Designing a minibinder against an Alcanivorax DNA-binding protein

A phenylalanine stands out from a strand of the target, a DNA-binding protein from Alcanivorax, with nonpolar residues, lysines and arginines elsewhere in the site. An 86-residue minibinder meets this surface with two helices and an acidic loop.

The target sequence is: MALLLKGNVLGYKKVARTNNKTGEVIEQHYVGIQVPKENGYDGEAITYDIRISKQLFSEGLAAHYEKFKGQEVYVPVFPSVWKGEKSAGINWFFSGDGKPKGVKA

The starting binder is: GNDDDDFVEALLKMAMMMMIEMVAEHLREQKKKNGKMTKKEFMKEANNFLKEMKEFLSDDDDDEPVPIDKKEFEKAAEEYWKELKQ

Predicted starting complex, target first:
Amino acid sequence: MALLLKGNVLGYKKVARTNNKTGEVIEQHYVGIQVPKENGYDGEAITYDIRISKQLFSEGLAAHYEKFKGQEVYVPVFPSVWKGEKSAGINWFFSGDGKPKGVKA
Amino acid sequence: GNDDDDFVEALLKMAMMMMIEMVAEHLREQKKKNGKMTKKEFMKEANNFLKEMKEFLSDDDDDEPVPIDKKEFEKAAEEYWKELKQ
């Protein structure tokens, strides 16, 4: 089950954030996927930060994606809409097993 | 007045349709193996997917996701099913 995002794997990053409700520091795990910017300058790209769920992180998805750093892959994702006070957008999450598709391992 | 709300509504509709298409593709893969997809299976799997997504998002509270209304999601999934059967 996958909506596929095609892009170049930038690698894993961990982001520490403060939970606005509790004051606790939470850790969020992402893989960066770089996609050419539609109607952009030559070489201009957009980076999508794809959120790794707690389950997929415990299964080693971050380490798995590090192996594909610098490669173009199809990644399975799903969108979630968020709204803040001054903006709104879509958060992207890995779907299914999260593993890249359309590549030879 | 509500231009920002119209934008959020458009994002929600897009997200719902993406999720419904994901469910349909998942079931098509199962049906290559197990025969014909039914409406009951499709609607059940669609609702299960929505539930799983909401549970996923409960662990990331800083930008609280805009909830997808279950009734609107079910209505969109039924409309998609009708077109799929055509």

The structures and the effects of all mutations are inferred from computation, not measured. Each variant is made from and compared with the template, the best design so far.

Should you prioritize E64Q, in the binder's loop? There is no particular reason to, as predicted binding is about unchanged. Glutamine still rests against target K21 but loses the salt bridge, while binder D62 and D63 gain others. That bridge seems dispensable, and the template stays.

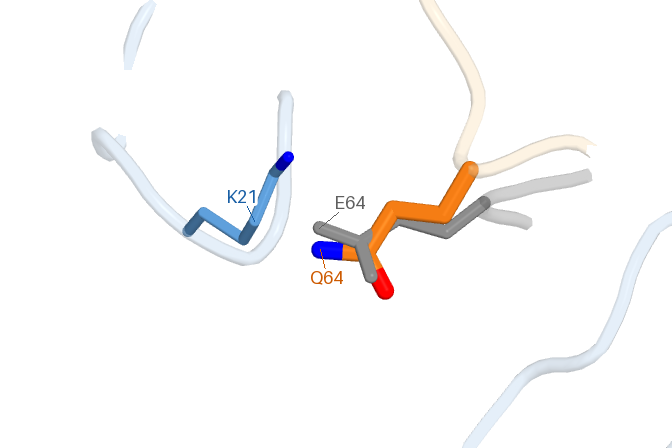
E64Q beside target K21, with the old side chain gray, the new one orange and target residues blue. These views use one predicted model apiece and draw its polar contacts as dashes; the text counts only contacts that most of the models share.

What would you expect from E64R? Expect stronger binding, probably. Position 64 leaves target K21 and forms a backbone-to-backbone hydrogen bond with target K83, so the benefit may come from how the loop lies. E64R joins the template.

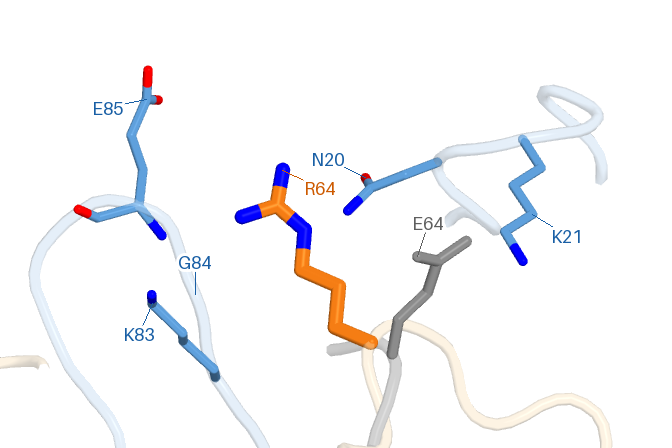
E64R with target N20, K21 and K83.

Does D61G improve, impair or maintain binding? It likely improves it. This loop position gives up a salt bridge to target K54 and now only grazes that lysine and I26. Glycine's flexibility may let the loop settle better, and it is carried forward.

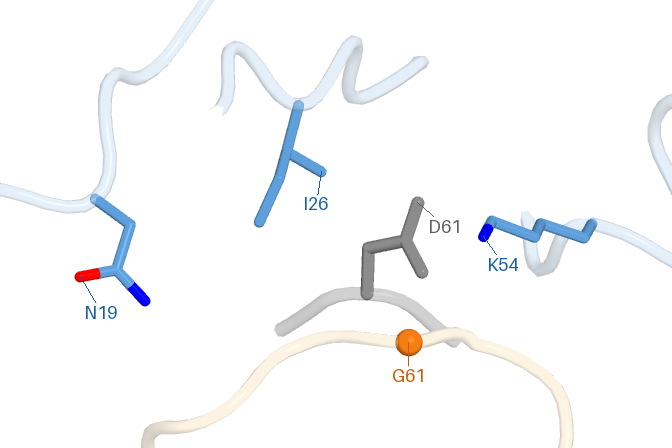
D61G with target N19, I26 and K54.

Is D62E worth prioritizing? No, predicted binding falls sharply. The loop aspartate forms salt bridges with target R17 and R51 and a hydrogen bond with Q28, whereas the glutamate variant cannot be placed reliably on the target. The charge is the same, which suggests that length matters.

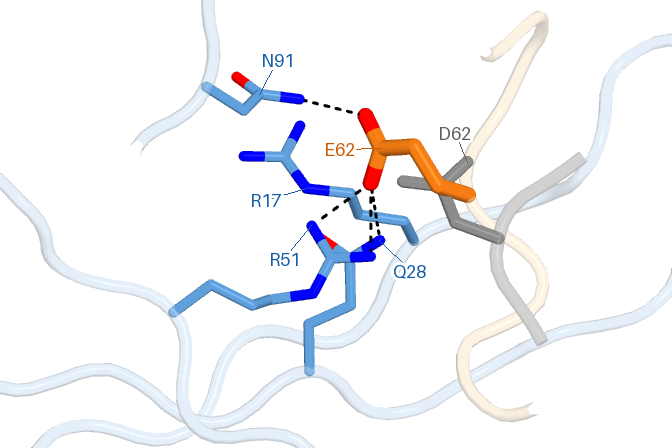
D62E with target R17, Q28 and R51.

What should happen with H26Y in the first helix, M53H in the second and D60E in the loop? Expect weaker binding, so the template stays. The three keep their respective target partners, M1, F78 and R51, and E60 also reaches S53 and K54. Elsewhere, binder A15 loses target P79 and binder D62 loses its bridge to R17. No single mutation can be blamed.

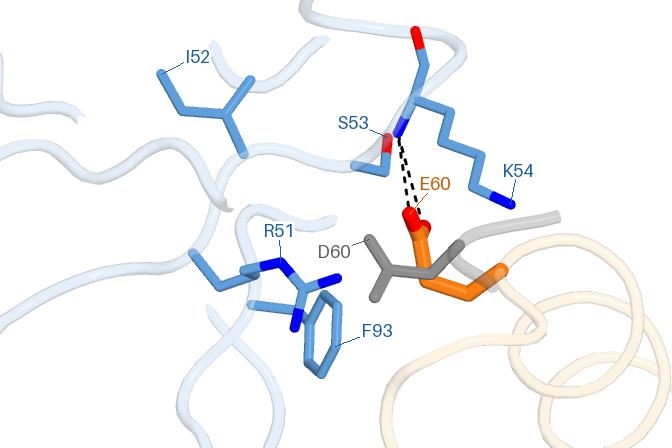
D60E with target R51, S53, K54 and F93.

How would you estimate the effect of F56V, in the second helix? It likely maintains binding, and is not adopted. Valine keeps touching target F78 and trades L56 and S95 for F93, so an aromatic ring seems unnecessary here.

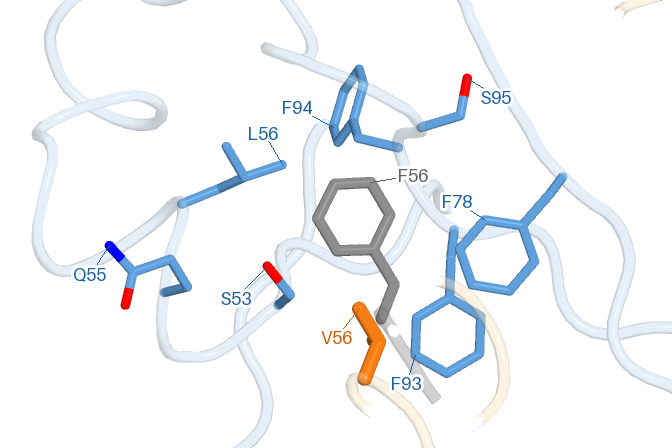
F56V with target L56, F78, F93 and S95.

Should F49Y with F56T, both in the second helix, be a priority? Not particularly, since modelled binding is about the same. Tyrosine lies against target M1 and F78 and hydrogen bonds to the V77 backbone, while threonine keeps F78 but loses target L56 and S95. Gains and losses may cancel, and the template is unchanged.

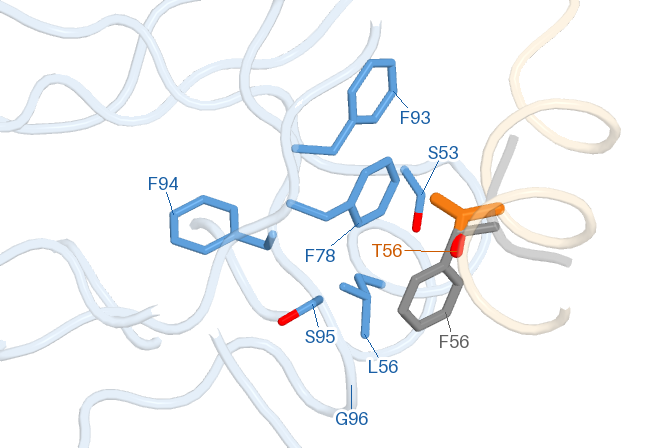
F56T with target L56, F78 and S95.

What would you expect if D62W were applied? Expect much weaker binding. No dependable bound arrangement emerges. A bulky, neutral ring presumably cannot replace the aspartate's pairing with target R17 and R51, and D62 stays.

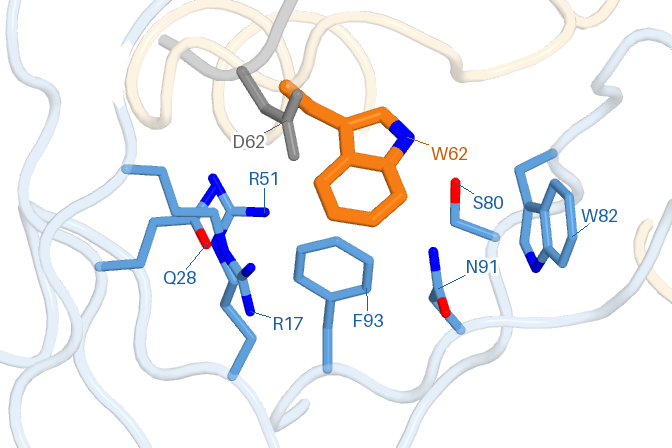
D62W with target R17, Q28, R51 and W82.

Do L12F, D60Y and P65F together help, hurt or make no difference? They likely impair binding severely, and none is kept. In the template, L12 on the first helix touches target V81, D60 pairs with target R51, and loop residue P65 only brushes the target. The variant's placement is too uncertain to show which aromatic residue is responsible.

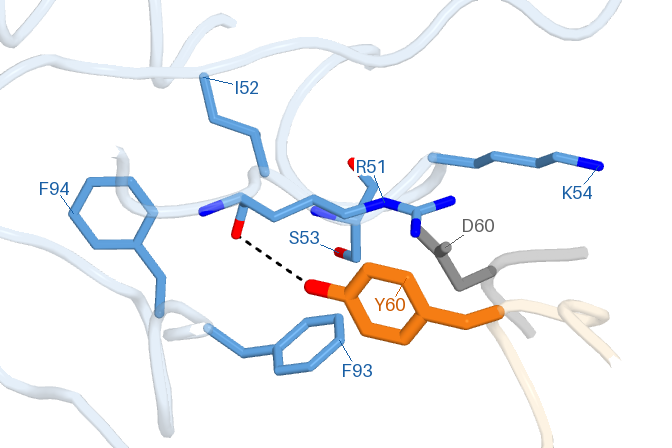
D60Y with target R51, S53 and F93.

Would you prioritize D4V with E55R? Yes, predicted binding rises. Neither original residue has a lasting target contact. Valine, early in the first helix, now lies against target K83 and K86, perhaps using their hydrocarbon stems, while arginine in the second helix only skims target Q55. Both enter the template, their contributions unseparated.

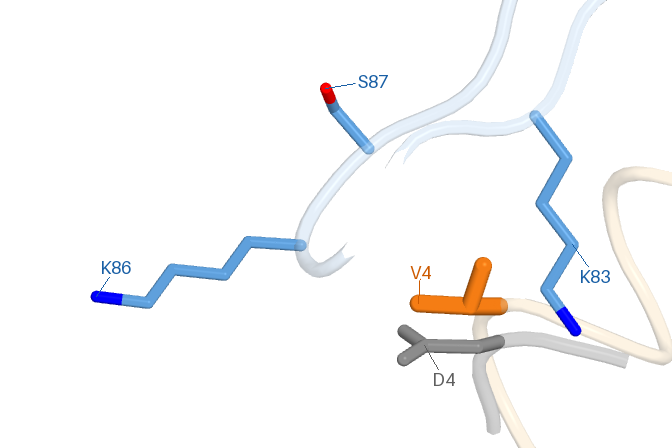
D4V with target K83, K86 and S87.

What might E29H and L57V do together? Expect stronger binding. Histidine gives the first helix a new contact with target M1, and valine in the second keeps leucine's target partners, F78, S80 and F93. Binder D59 and D60 also gain hydrogen bonds, to the target's K54 backbone and Q28. Either mutation could be responsible, and both are kept.

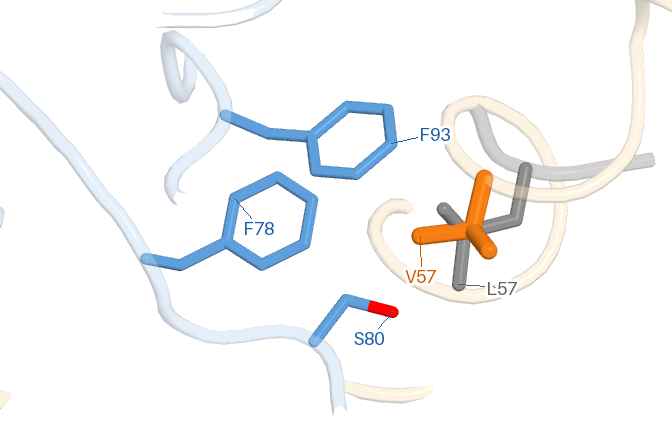
L57V with target F78, S80 and F93.

Does D59E strengthen, weaken or preserve binding? It likely preserves it. Either loop residue hydrogen bonds to the backbone of target K54 and Q55, which may be why the extra length is tolerated. The template retains D59.

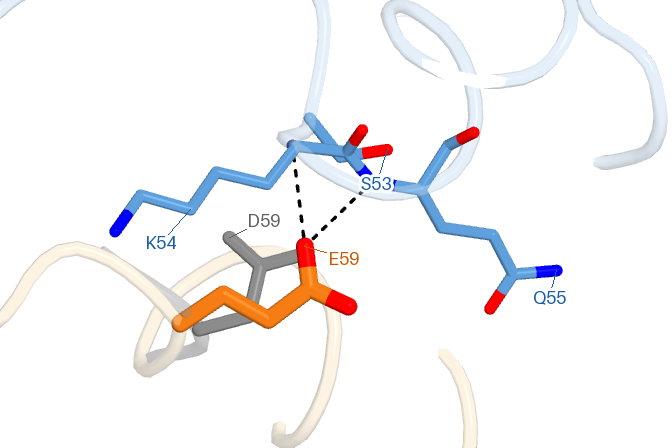
D59E with target S53, K54 and Q55.

Does D60N deserve priority? No, predicted binding drops steeply. Aspartate has a salt bridge to target R51 and a hydrogen bond to Q28, while asparagine merely rests against target S53. Their sizes are similar, so the charge probably matters, and D60 stays.

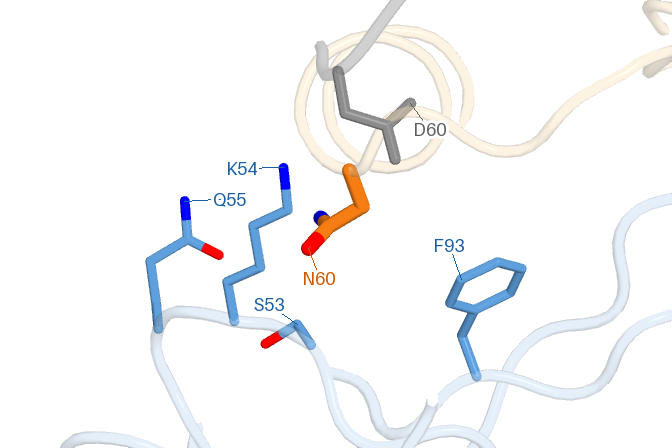
D60N, with the old binder laid onto the new pose, beside target S53, K54, Q55 and F93.

What would you anticipate from the loop pair D59L and R64M? Expect far weaker binding, so neither is kept. Leucine has a backbone hydrogen bond to target K54, but its side chain cannot make aspartate's bonds to the target backbone. Methionine keeps the backbone link to target K83 but leaves R17 and W82 for K21. Either loss could contribute.

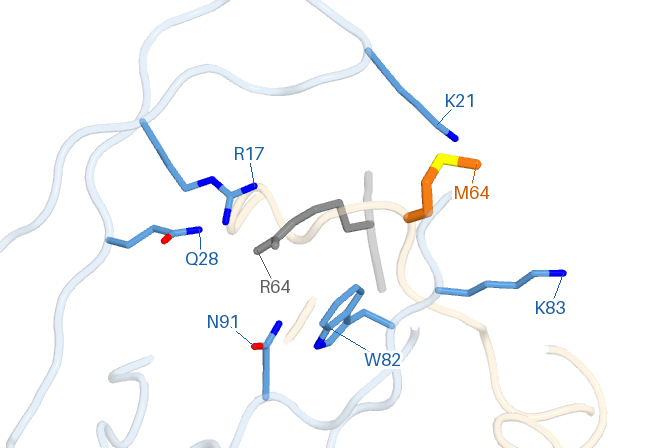
R64M with target R17, K21, W82 and K83.

What is your estimate for V57L, D62E and R64M combined? They likely impair binding greatly, and the template stands. Leucine touches the same residues as valine, but position 62 exchanges target I26, Q28 and R51 for a hydrogen bond to N20, and methionine hardly reaches the target. This fits the result for D62E alone without isolating it.

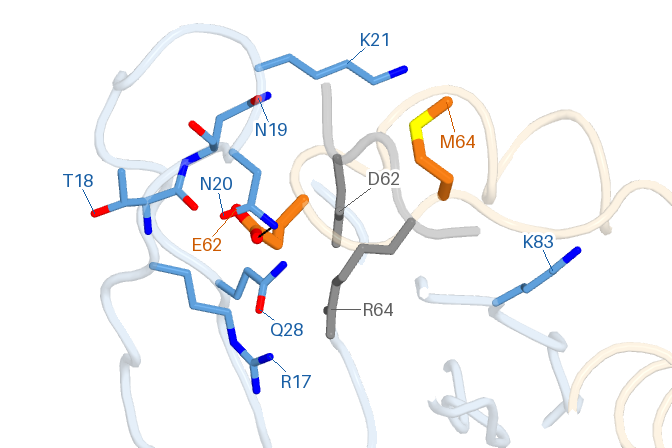
R64M and D62E with target R17, N20, K21, Q28 and K83.

Should you prioritize H26Y, M53H and F56K together? Yes, computed binding rises, and all three join the template. Tyrosine stays on target M1. Histidine keeps target F78, adds S80 and hydrogen bonds to the P79 backbone. Lysine retains phenylalanine's packing partners and adds hydrogen bonds to the backbone of target F94 and G96. H26Y and M53H fared worse alongside D60E on an earlier template, so context appears to matter.

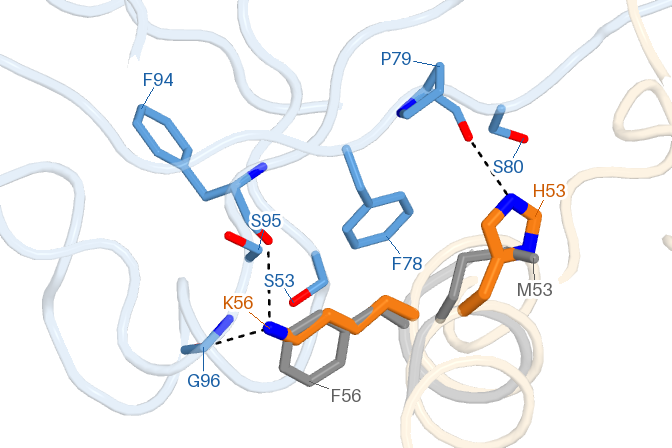
F56K and M53H with target F78, P79, S80, F94 and G96.

What would you expect of A15V, in the first helix? Expect much weaker binding. Alanine touches target P79, and valine adds V81 and I90, but binder M14 loses I90 and binder M22 and F49 lose F78. The branched side chain may wedge the helix away from its seat, and alanine stays.

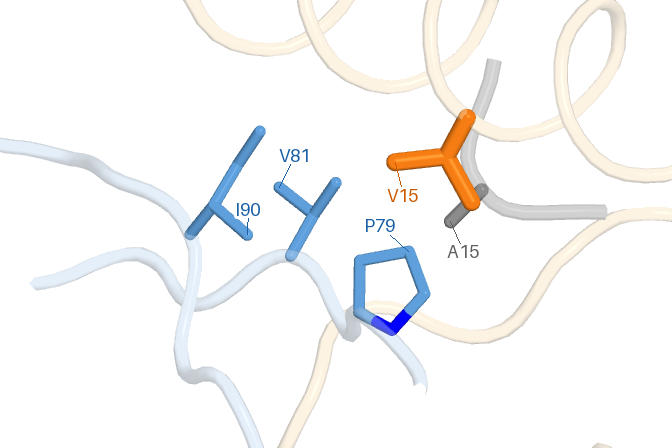
A15V with target P79, V81 and I90.

The best design carries D4V, H26Y, E29H, M53H, E55R, F56K, L57V, D61G and E64R. It is predicted to bind far better than the start, with a confidently modelled interface.

Its sequence is: GNDVDDFVEALLKMAMMMMIEMVAEYLRHQKKKNGKMTKKEFMKEANNFLKEHKRKVSDDGDDRPVPIDKKEFEKAAEEYWKELKQ

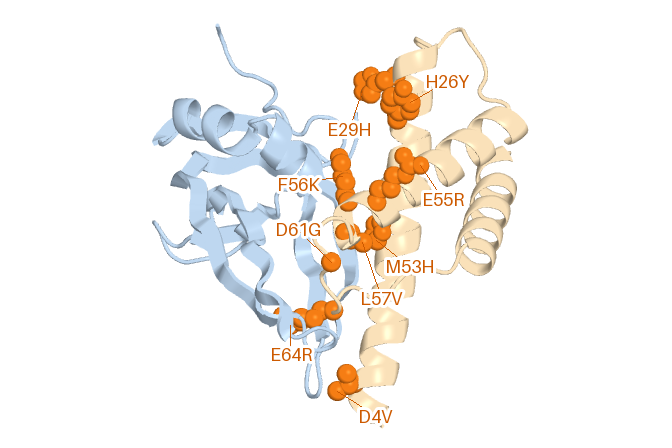
The final complex, with the target pale blue, the binder pale orange and side chains that differ from the start as orange spheres.

Along the binder's first helix, the predictions favor a mostly nonpolar face. V4 and V8 meet target K83, while L11, L12, M14, A15 and M18 cover the patch formed by target P79, V81, I90 and W92. Position 15 does better small. In the second helix, F49, H53, K56 and V57 surround target F78, and polar side chains fit at 53 and 56, where they both pack and bond to the target's backbone.

In the loop, the predictions favor aspartates at 60 and 62, facing target R51 and, for 62, also R17, with glycine between them. They accept either acid at 59 and prefer arginine at 64, which joins binder V66 in backbone pairing with target K83 and V81, respectively. They argue against removing the charge at 60 or enlarging 15 or 62, however conservative the mutation looks.